# Fitting a nanobody to the helical face of a PBS lyase

An exposed tryptophan is the landmark of this site on a PBS lyase from Methanomicrobiales. The helices around it present a second tryptophan, a hydrophobic patch, an aspartate and several arginines.

Target sequence, possibly one domain of the protein: MPTKIQRGDEMPKASPEKERIEYLISLLRVSDIDTRWRAARTLAGLGDIALSPLLSRVYDDDDNVRLLSIWALGRMGDLRAADAVSRCRDDDNHFVKMASEGAVSRLSR

Starting nanobody: DVQLQESGGGLVQAGGSLRLSCAASGSTDDIYRMGWWRQAPGKEREFVARIYIFGGTDLADSVKGRFTISIDSAENTLALQMNRLKPEDTAVYYCFAYDDGDYWGQGTQVTVSS

All structures and outcomes here were computed, and none was confirmed by experiment. Numbering runs sequentially along each chain and follows no antibody scheme. Each design was made from the incumbent, meaning the best design so far, and substitutions always refer to the nanobody.

## 1. D30G and Y98W

In CDR1, D30 lay against target W71 and formed salt bridges with target R75 and R106, while Y98 in CDR3 only grazed target R41 and R75. Against this target, the pair was predicted to be unfavorable. No reliable binding pose emerged, possibly because glycine gave up both salt bridges, and the starting design stayed the incumbent.

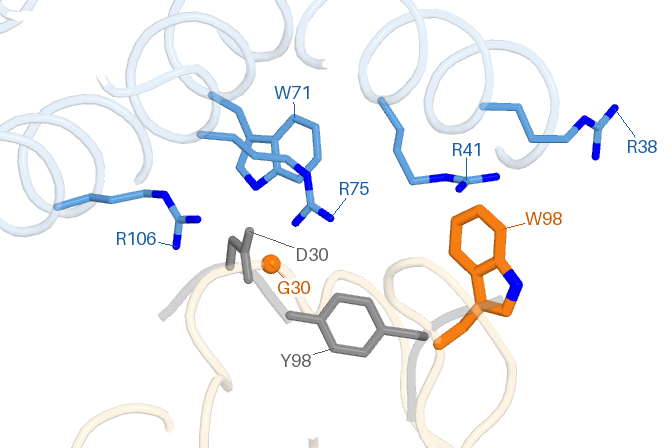
D30G and Y98W near target R41, W71, R75 and R106, with old side chains in gray, new ones in orange and target residues in blue. These views use one predicted model apiece and draw its polar contacts as dashes; the text goes by what most predictions agree on, which may be fewer bonds.

## 2. Y52R and Y98Q

Y52 in CDR2 touched target I33 and W37 and hydrogen-bonded to target D34, whereas Y98 was peripheral. With these substitutions, predicted affinity fell sharply, and the complex could not be placed with confidence. Arginine might have paired with the aspartate, but it probably made a poor replacement for a ring on that nonpolar surface.

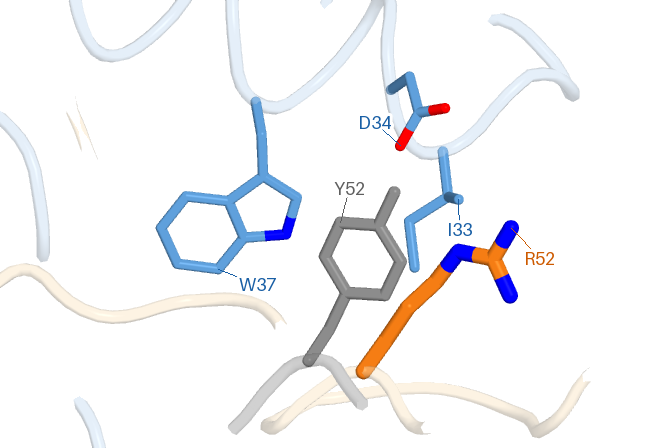
Y52R beside target I33, D34 and W37.

## 3. Y52L and G56V

This design replaced the same tyrosine along with G56, which just brushed target I33. The combination was strongly unfavorable for predicted binding and left the pose uncertain. Leucine is hydrophobic but lacks tyrosine's ring and hydroxyl, and valine may also have strained a loop that needed glycine's flexibility.

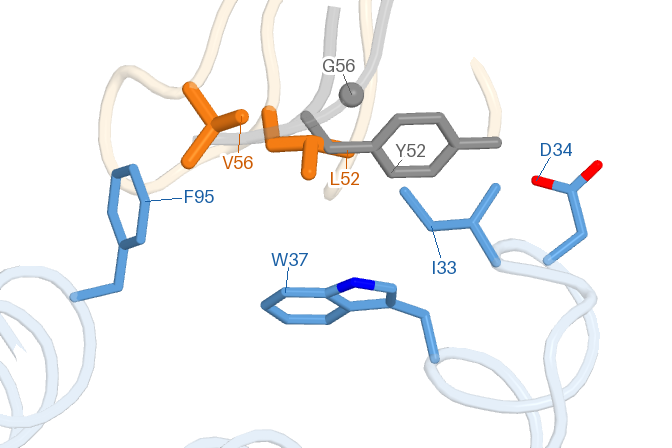
Y52L and G56V near target I33, D34, W37 and F95.

## 4. R33K and Y98D

Binder R33 formed a salt bridge with target D34, and Y98 sat at the fringe of target R41 and R75. The prediction for this pair was strongly favorable, and it became the incumbent.

K33 kept the salt bridge, while D98 scarcely reached target R41. Binder Y32 gained a hydrogen bond to target D34, and both Y32 and Y52 settled against that aspartate, leaving target W71 and W37 respectively. The shorter lysine may have allowed this shift, and an acid should suit the nearby arginines, but neither substitution was tested alone.

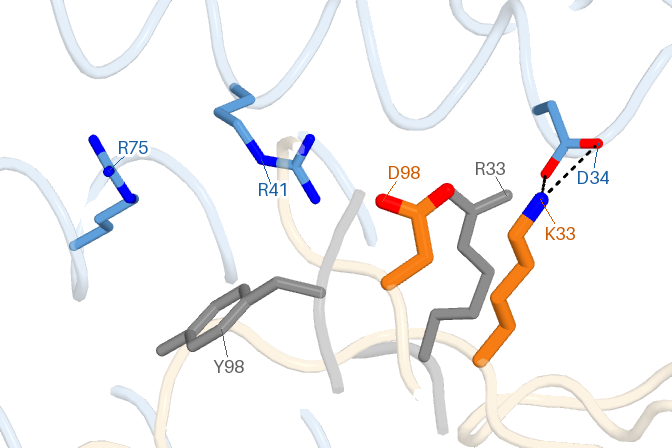
R33K and Y98D with target D34, R41 and R75.

## 5. Y32S, G55A and D100H

Y32 contacted target D34, W37 and R41, G55 skimmed target I33 and F95, and D100 was salt-bridged to target R41. With all three replaced, modelled affinity dropped steeply and no dependable pose remained. Losing a broad aromatic contact together with a charge pair was the likely cause.

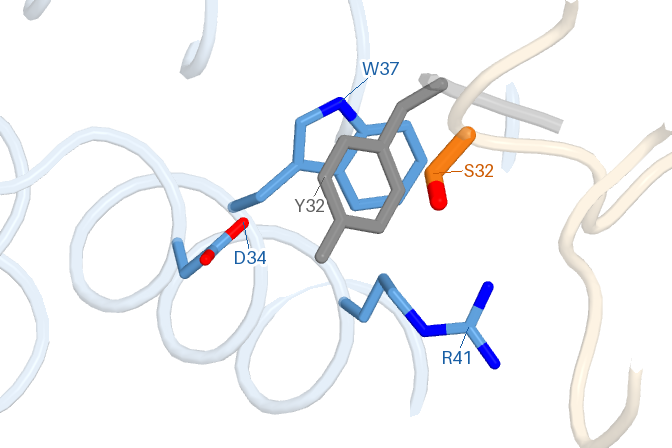
Y32S beside target D34, W37 and R41.

## 6. D30N, I53L and D98Y

D30 paired with target R75 and R106, I53 rested on target W37, and D98 lay just within reach of target R41. These substitutions were very unfavorable for computed binding.

N30 made hydrogen bonds in place of salt bridges, L53 and Y98 kept much the same contacts, and binder Y32 lost its hold on target D34. Removing two negative charges opposite an arginine-rich surface plausibly accounted for the decline.

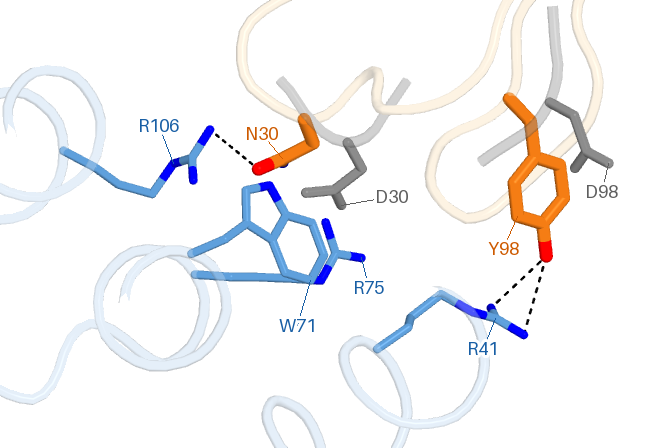
D30N and D98Y near target R41, W71, R75 and R106.

## 7. D29I, D30W and G55E

D29 touched target R106 and paired with target R109, D30 bridged target R75 and R106, and G55 made almost no contact. The predicted effect was favorable, and all three were carried forward in a new incumbent.

W30 spread across target W71, G74, R75, G102, A103 and R106, and backbone hydrogen bonds linked I29 to target W71 and W30 to target R75. E55 lay on target I33 and W37, hydrogen-bonded to the latter and formed a salt bridge with target R36. Binder Y32 also engaged target R38. Glycines and alanines on a helix leave room for a ring, so the new packing may have helped outweigh the lost CDR1 charge pairs.

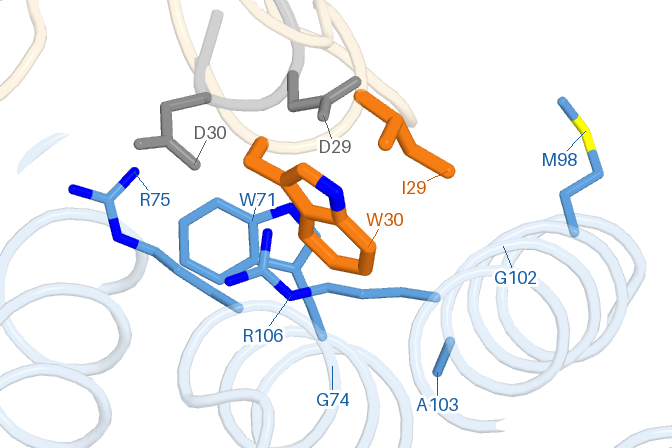
D30W and D29I among target W71, G74, R75, G102, A103 and R106.

## 8. T28I and W30F

T28 had no consistent target contact, while W30 covered the patch between target W71 and R106. With these substitutions, predicted affinity climbed, and this design took over as the incumbent.

F30 kept most of the tryptophan's contacts but released target G102 and A103, and binder I29 moved onto that glycine. The smaller ring may have let the loop sit more snugly. I28 still made no steady contact, so the contacts cannot explain any part it played.

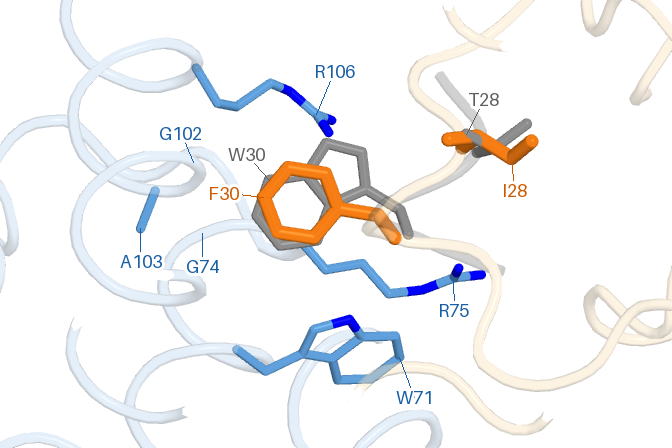
W30F and T28I with target W71, G74, R75, G102 and R106.

## 9. I29Y, Y32K and D100W

I29 contacted target W71 and G102, Y32 spanned target D34, W37, R38, R41 and W71, and D100 paired with target R41 and R75. The trio was highly unfavorable for modelled binding, with no trustworthy pose. Adding a lysine and removing an acid among arginines probably hurt, and the two new rings may have crowded the interface.

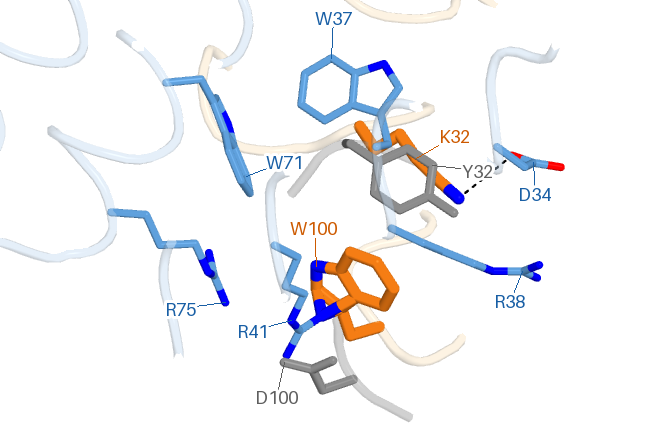
Y32K and D100W near target D34, W37, R38, R41, W71 and R75.

## 10. F30G and E55G

F30 lay on target W71, G74, R75 and R106, and E55 engaged target I33, R36 and W37. The computed verdict on the two glycines was strongly unfavorable.

G30 made only a backbone hydrogen bond to target W71, and G55 had no stable contact. Binder I29 lost its bond to target W71, and binder Y32 left target R38, which suggests that the missing side chains had also helped position their neighbors.

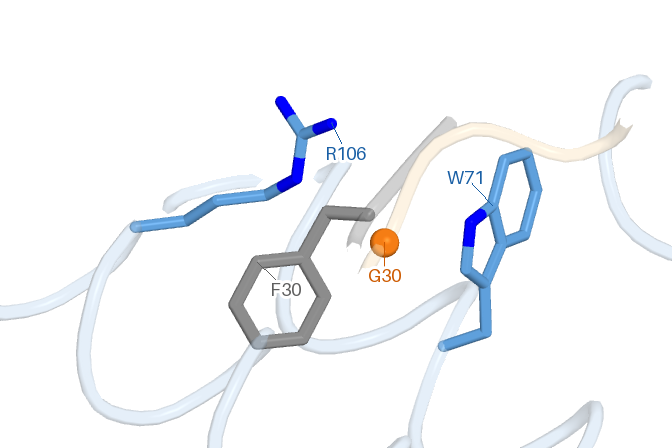
F30G near target W71 and R106, with the old binder laid onto the new pose.

## 11. F30E, K33Y and D98W

F30 occupied the patch beside target W71, K33 paired with target D34 close to target R38, and D98 now formed a salt bridge with target R41. With these changes, expected affinity plunged and the pose became uncertain. An acid at position 30 had been workable earlier, so the simultaneous loss of a ring and two salt bridges seemed a likelier cause than glutamate's charge.

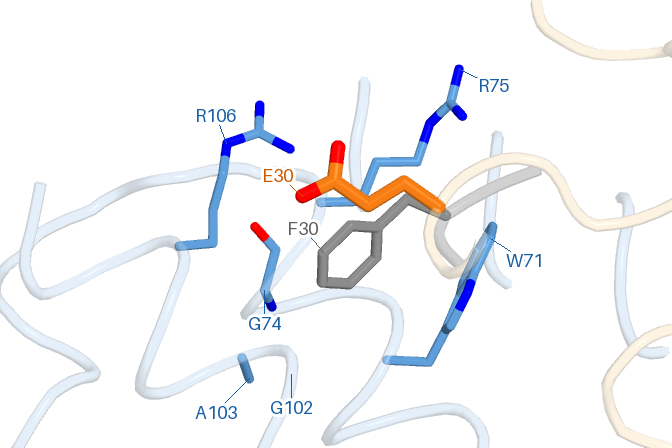
F30E laid onto the earlier design's pose, near target W71, G74, R75 and R106.

## 12. K33R, E55G and D99E

K33, E55 and D99 formed salt bridges with target D34, R36 and R75 respectively. Replacing them was very unfavorable for predicted binding.

R33 and E99 kept their charge partners, but G55 lost all of the glutamate's contacts and binder Y32 came away from target D34. The glycine was a natural suspect, although the tyrosine's retreat also hinted that arginine fitted position 33 less well than lysine.

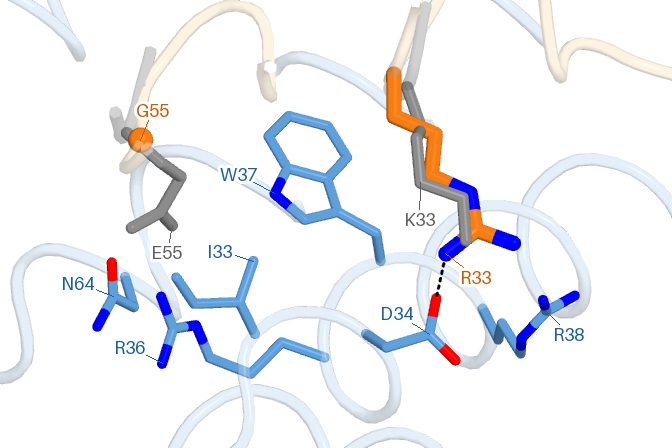
E55G and K33R with target I33, D34, R36, W37 and R38.

## 13. F54L and E55Q

F54 sat in a hydrophobic patch of target W37, L67, F95, M98 and A99, while E55 paired with target R36. For this target, the prediction was strongly unfavorable.

L54 no longer reached target F95, Q55 held target R36 by a hydrogen bond alone, and binder I53 slid off target W37. Both changes were conservative, so this region appeared sensitive to ring shape, charge or both.

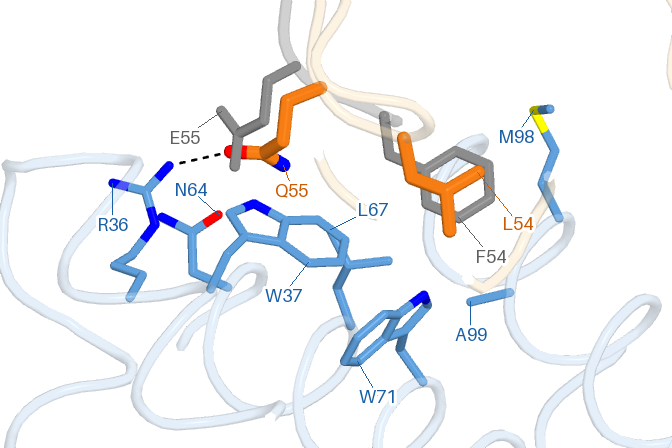
F54L and E55Q among target R36, W37, L67, M98 and A99.

## 14. D98N and D100N

Both aspartates formed salt bridges with target R41, and D100 also reached target R75. With amides in their place, predicted affinity was roughly preserved, and the incumbent stayed. Both asparagines hydrogen-bonded to target R41, so neutral polar contacts apparently sufficed here, at least while binder D99 remained.

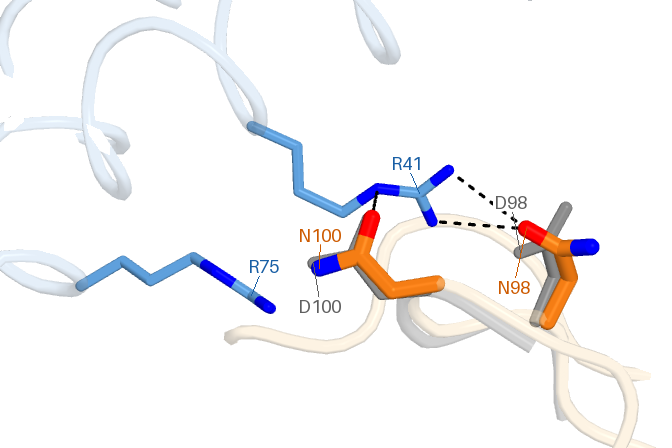
D100N and D98N beside target R41 and R75.

## 15. I53T and D100T

I53 leaned on target W37, and D100 bridged target R41 and R75. The pair was about neutral for computed binding and was not carried forward. T53 only brushed target F95 and M98, and T100 hardly met target R75, suggesting that neither original side chain was essential.

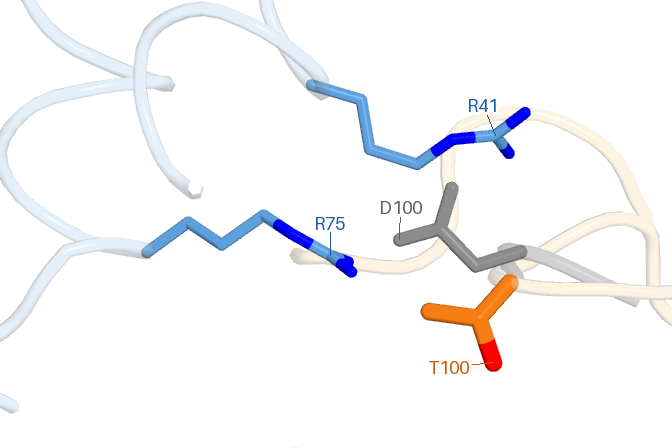
D100T near target R41 and R75.

## 16. Y32P and D99Y

Y32 hydrogen-bonded to target D34 and R38 amid broad packing, and D99 paired with target R75. The modelled result was heavily unfavorable.

P32 touched only target W37 and W71, while Y99 traded the salt bridge for packing against target R75 and backbone hydrogen bonds. Proline cannot reproduce tyrosine's reach or polar bonding, which probably mattered, though the lost charge may have contributed.

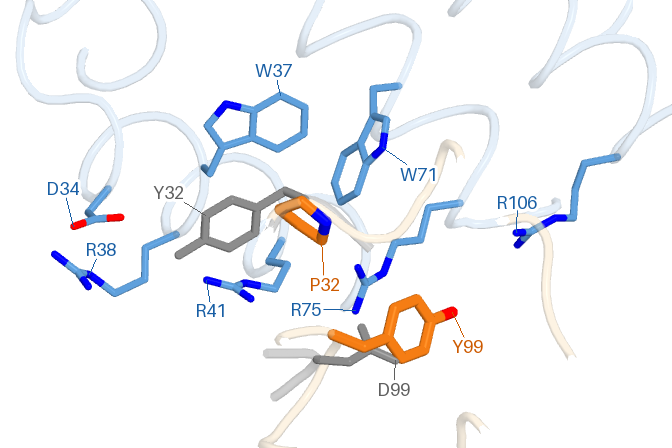
Y32P and D99Y with target D34, W37, R38, R41, W71 and R75.

## 17. I29P, Y32R and F54R

I29 made a backbone hydrogen bond to target W71, Y32 lay against target R38 and R41, and F54 filled the hydrophobic patch. With these substitutions, computed affinity fell a long way and no convincing pose was found. Placing one arginine beside like charges and another on a nonpolar surface was probably costly, and proline may have distorted CDR1.

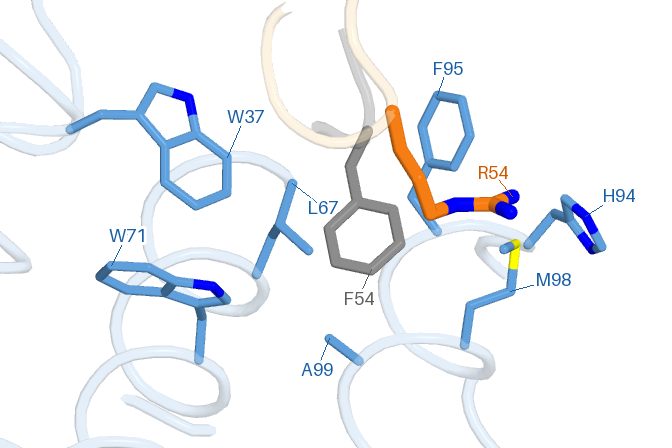
F54R laid onto the earlier design's pose, among target W37, L67, F95, M98 and A99.

## 18. F30L, K33R and F54D

F30 contacted target W71 and its neighbors, K33 paired with target D34, and F54 covered the patch around target F95. The set was strongly unfavorable for predicted binding.

L30 lost target W71, R33 barely reached target D34, and binder Y32 lost its hydrogen bonds to target D34 and R38. D54 gained a salt bridge with target R36 but left target F95, M98 and A99. One new charge pair apparently could not repay these losses.

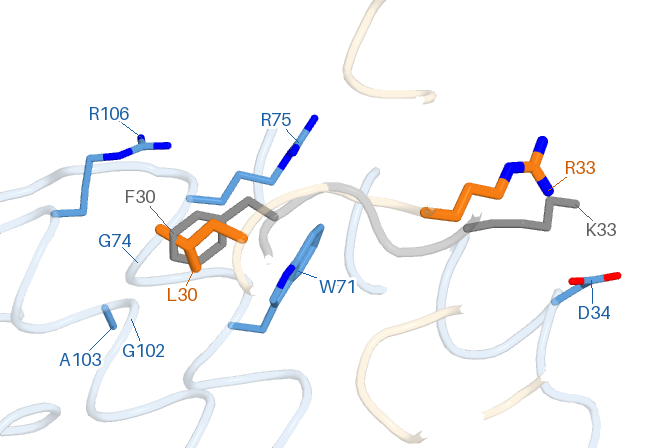
F30L and K33R near target D34, W71, G74, R75, G102 and R106.

## What the predictions favor

Design 8 was the best overall and was predicted to bind far better than the start. It carried T28I, D29I, D30F, R33K, G55E and Y98D.

Final nanobody: DVQLQESGGGLVQAGGSLRLSCAASGSIIFIYKMGWWRQAPGKEREFVARIYIFEGTDLADSVKGRFTISIDSAENTLALQMNRLKPEDTAVYYCFADDDGDYWGQGTQVTVSS

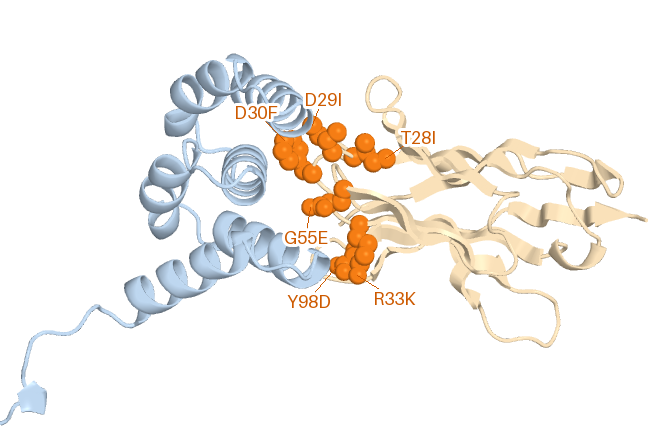
The final complex, with the target in pale blue, the binder in pale orange and side chains that differ from the start as orange spheres.

Because substitutions always came in groups, the preferences of single positions are inferences. In CDR1, the predictions favor an aromatic at 30, preferably phenylalanine, against target W71 and R75, with isoleucine beside it at 29. They also favor tyrosine at 32 and lysine at 33 around target D34. In CDR2, they favor tyrosine at 52, phenylalanine at 54 on the hydrophobic patch, and glutamate at 55 reaching target R36 and W37.

CDR3 appears to suit acidic or small polar residues facing target R41 and R75, and binder positions 53, 98 and 100 allow some latitude. The predictions argue against stripping the rings from 30, 32, 52 or 54, neutralizing 55, putting bulky aromatics at 98 to 100, or adding positive charge to a surface that must meet so many arginines.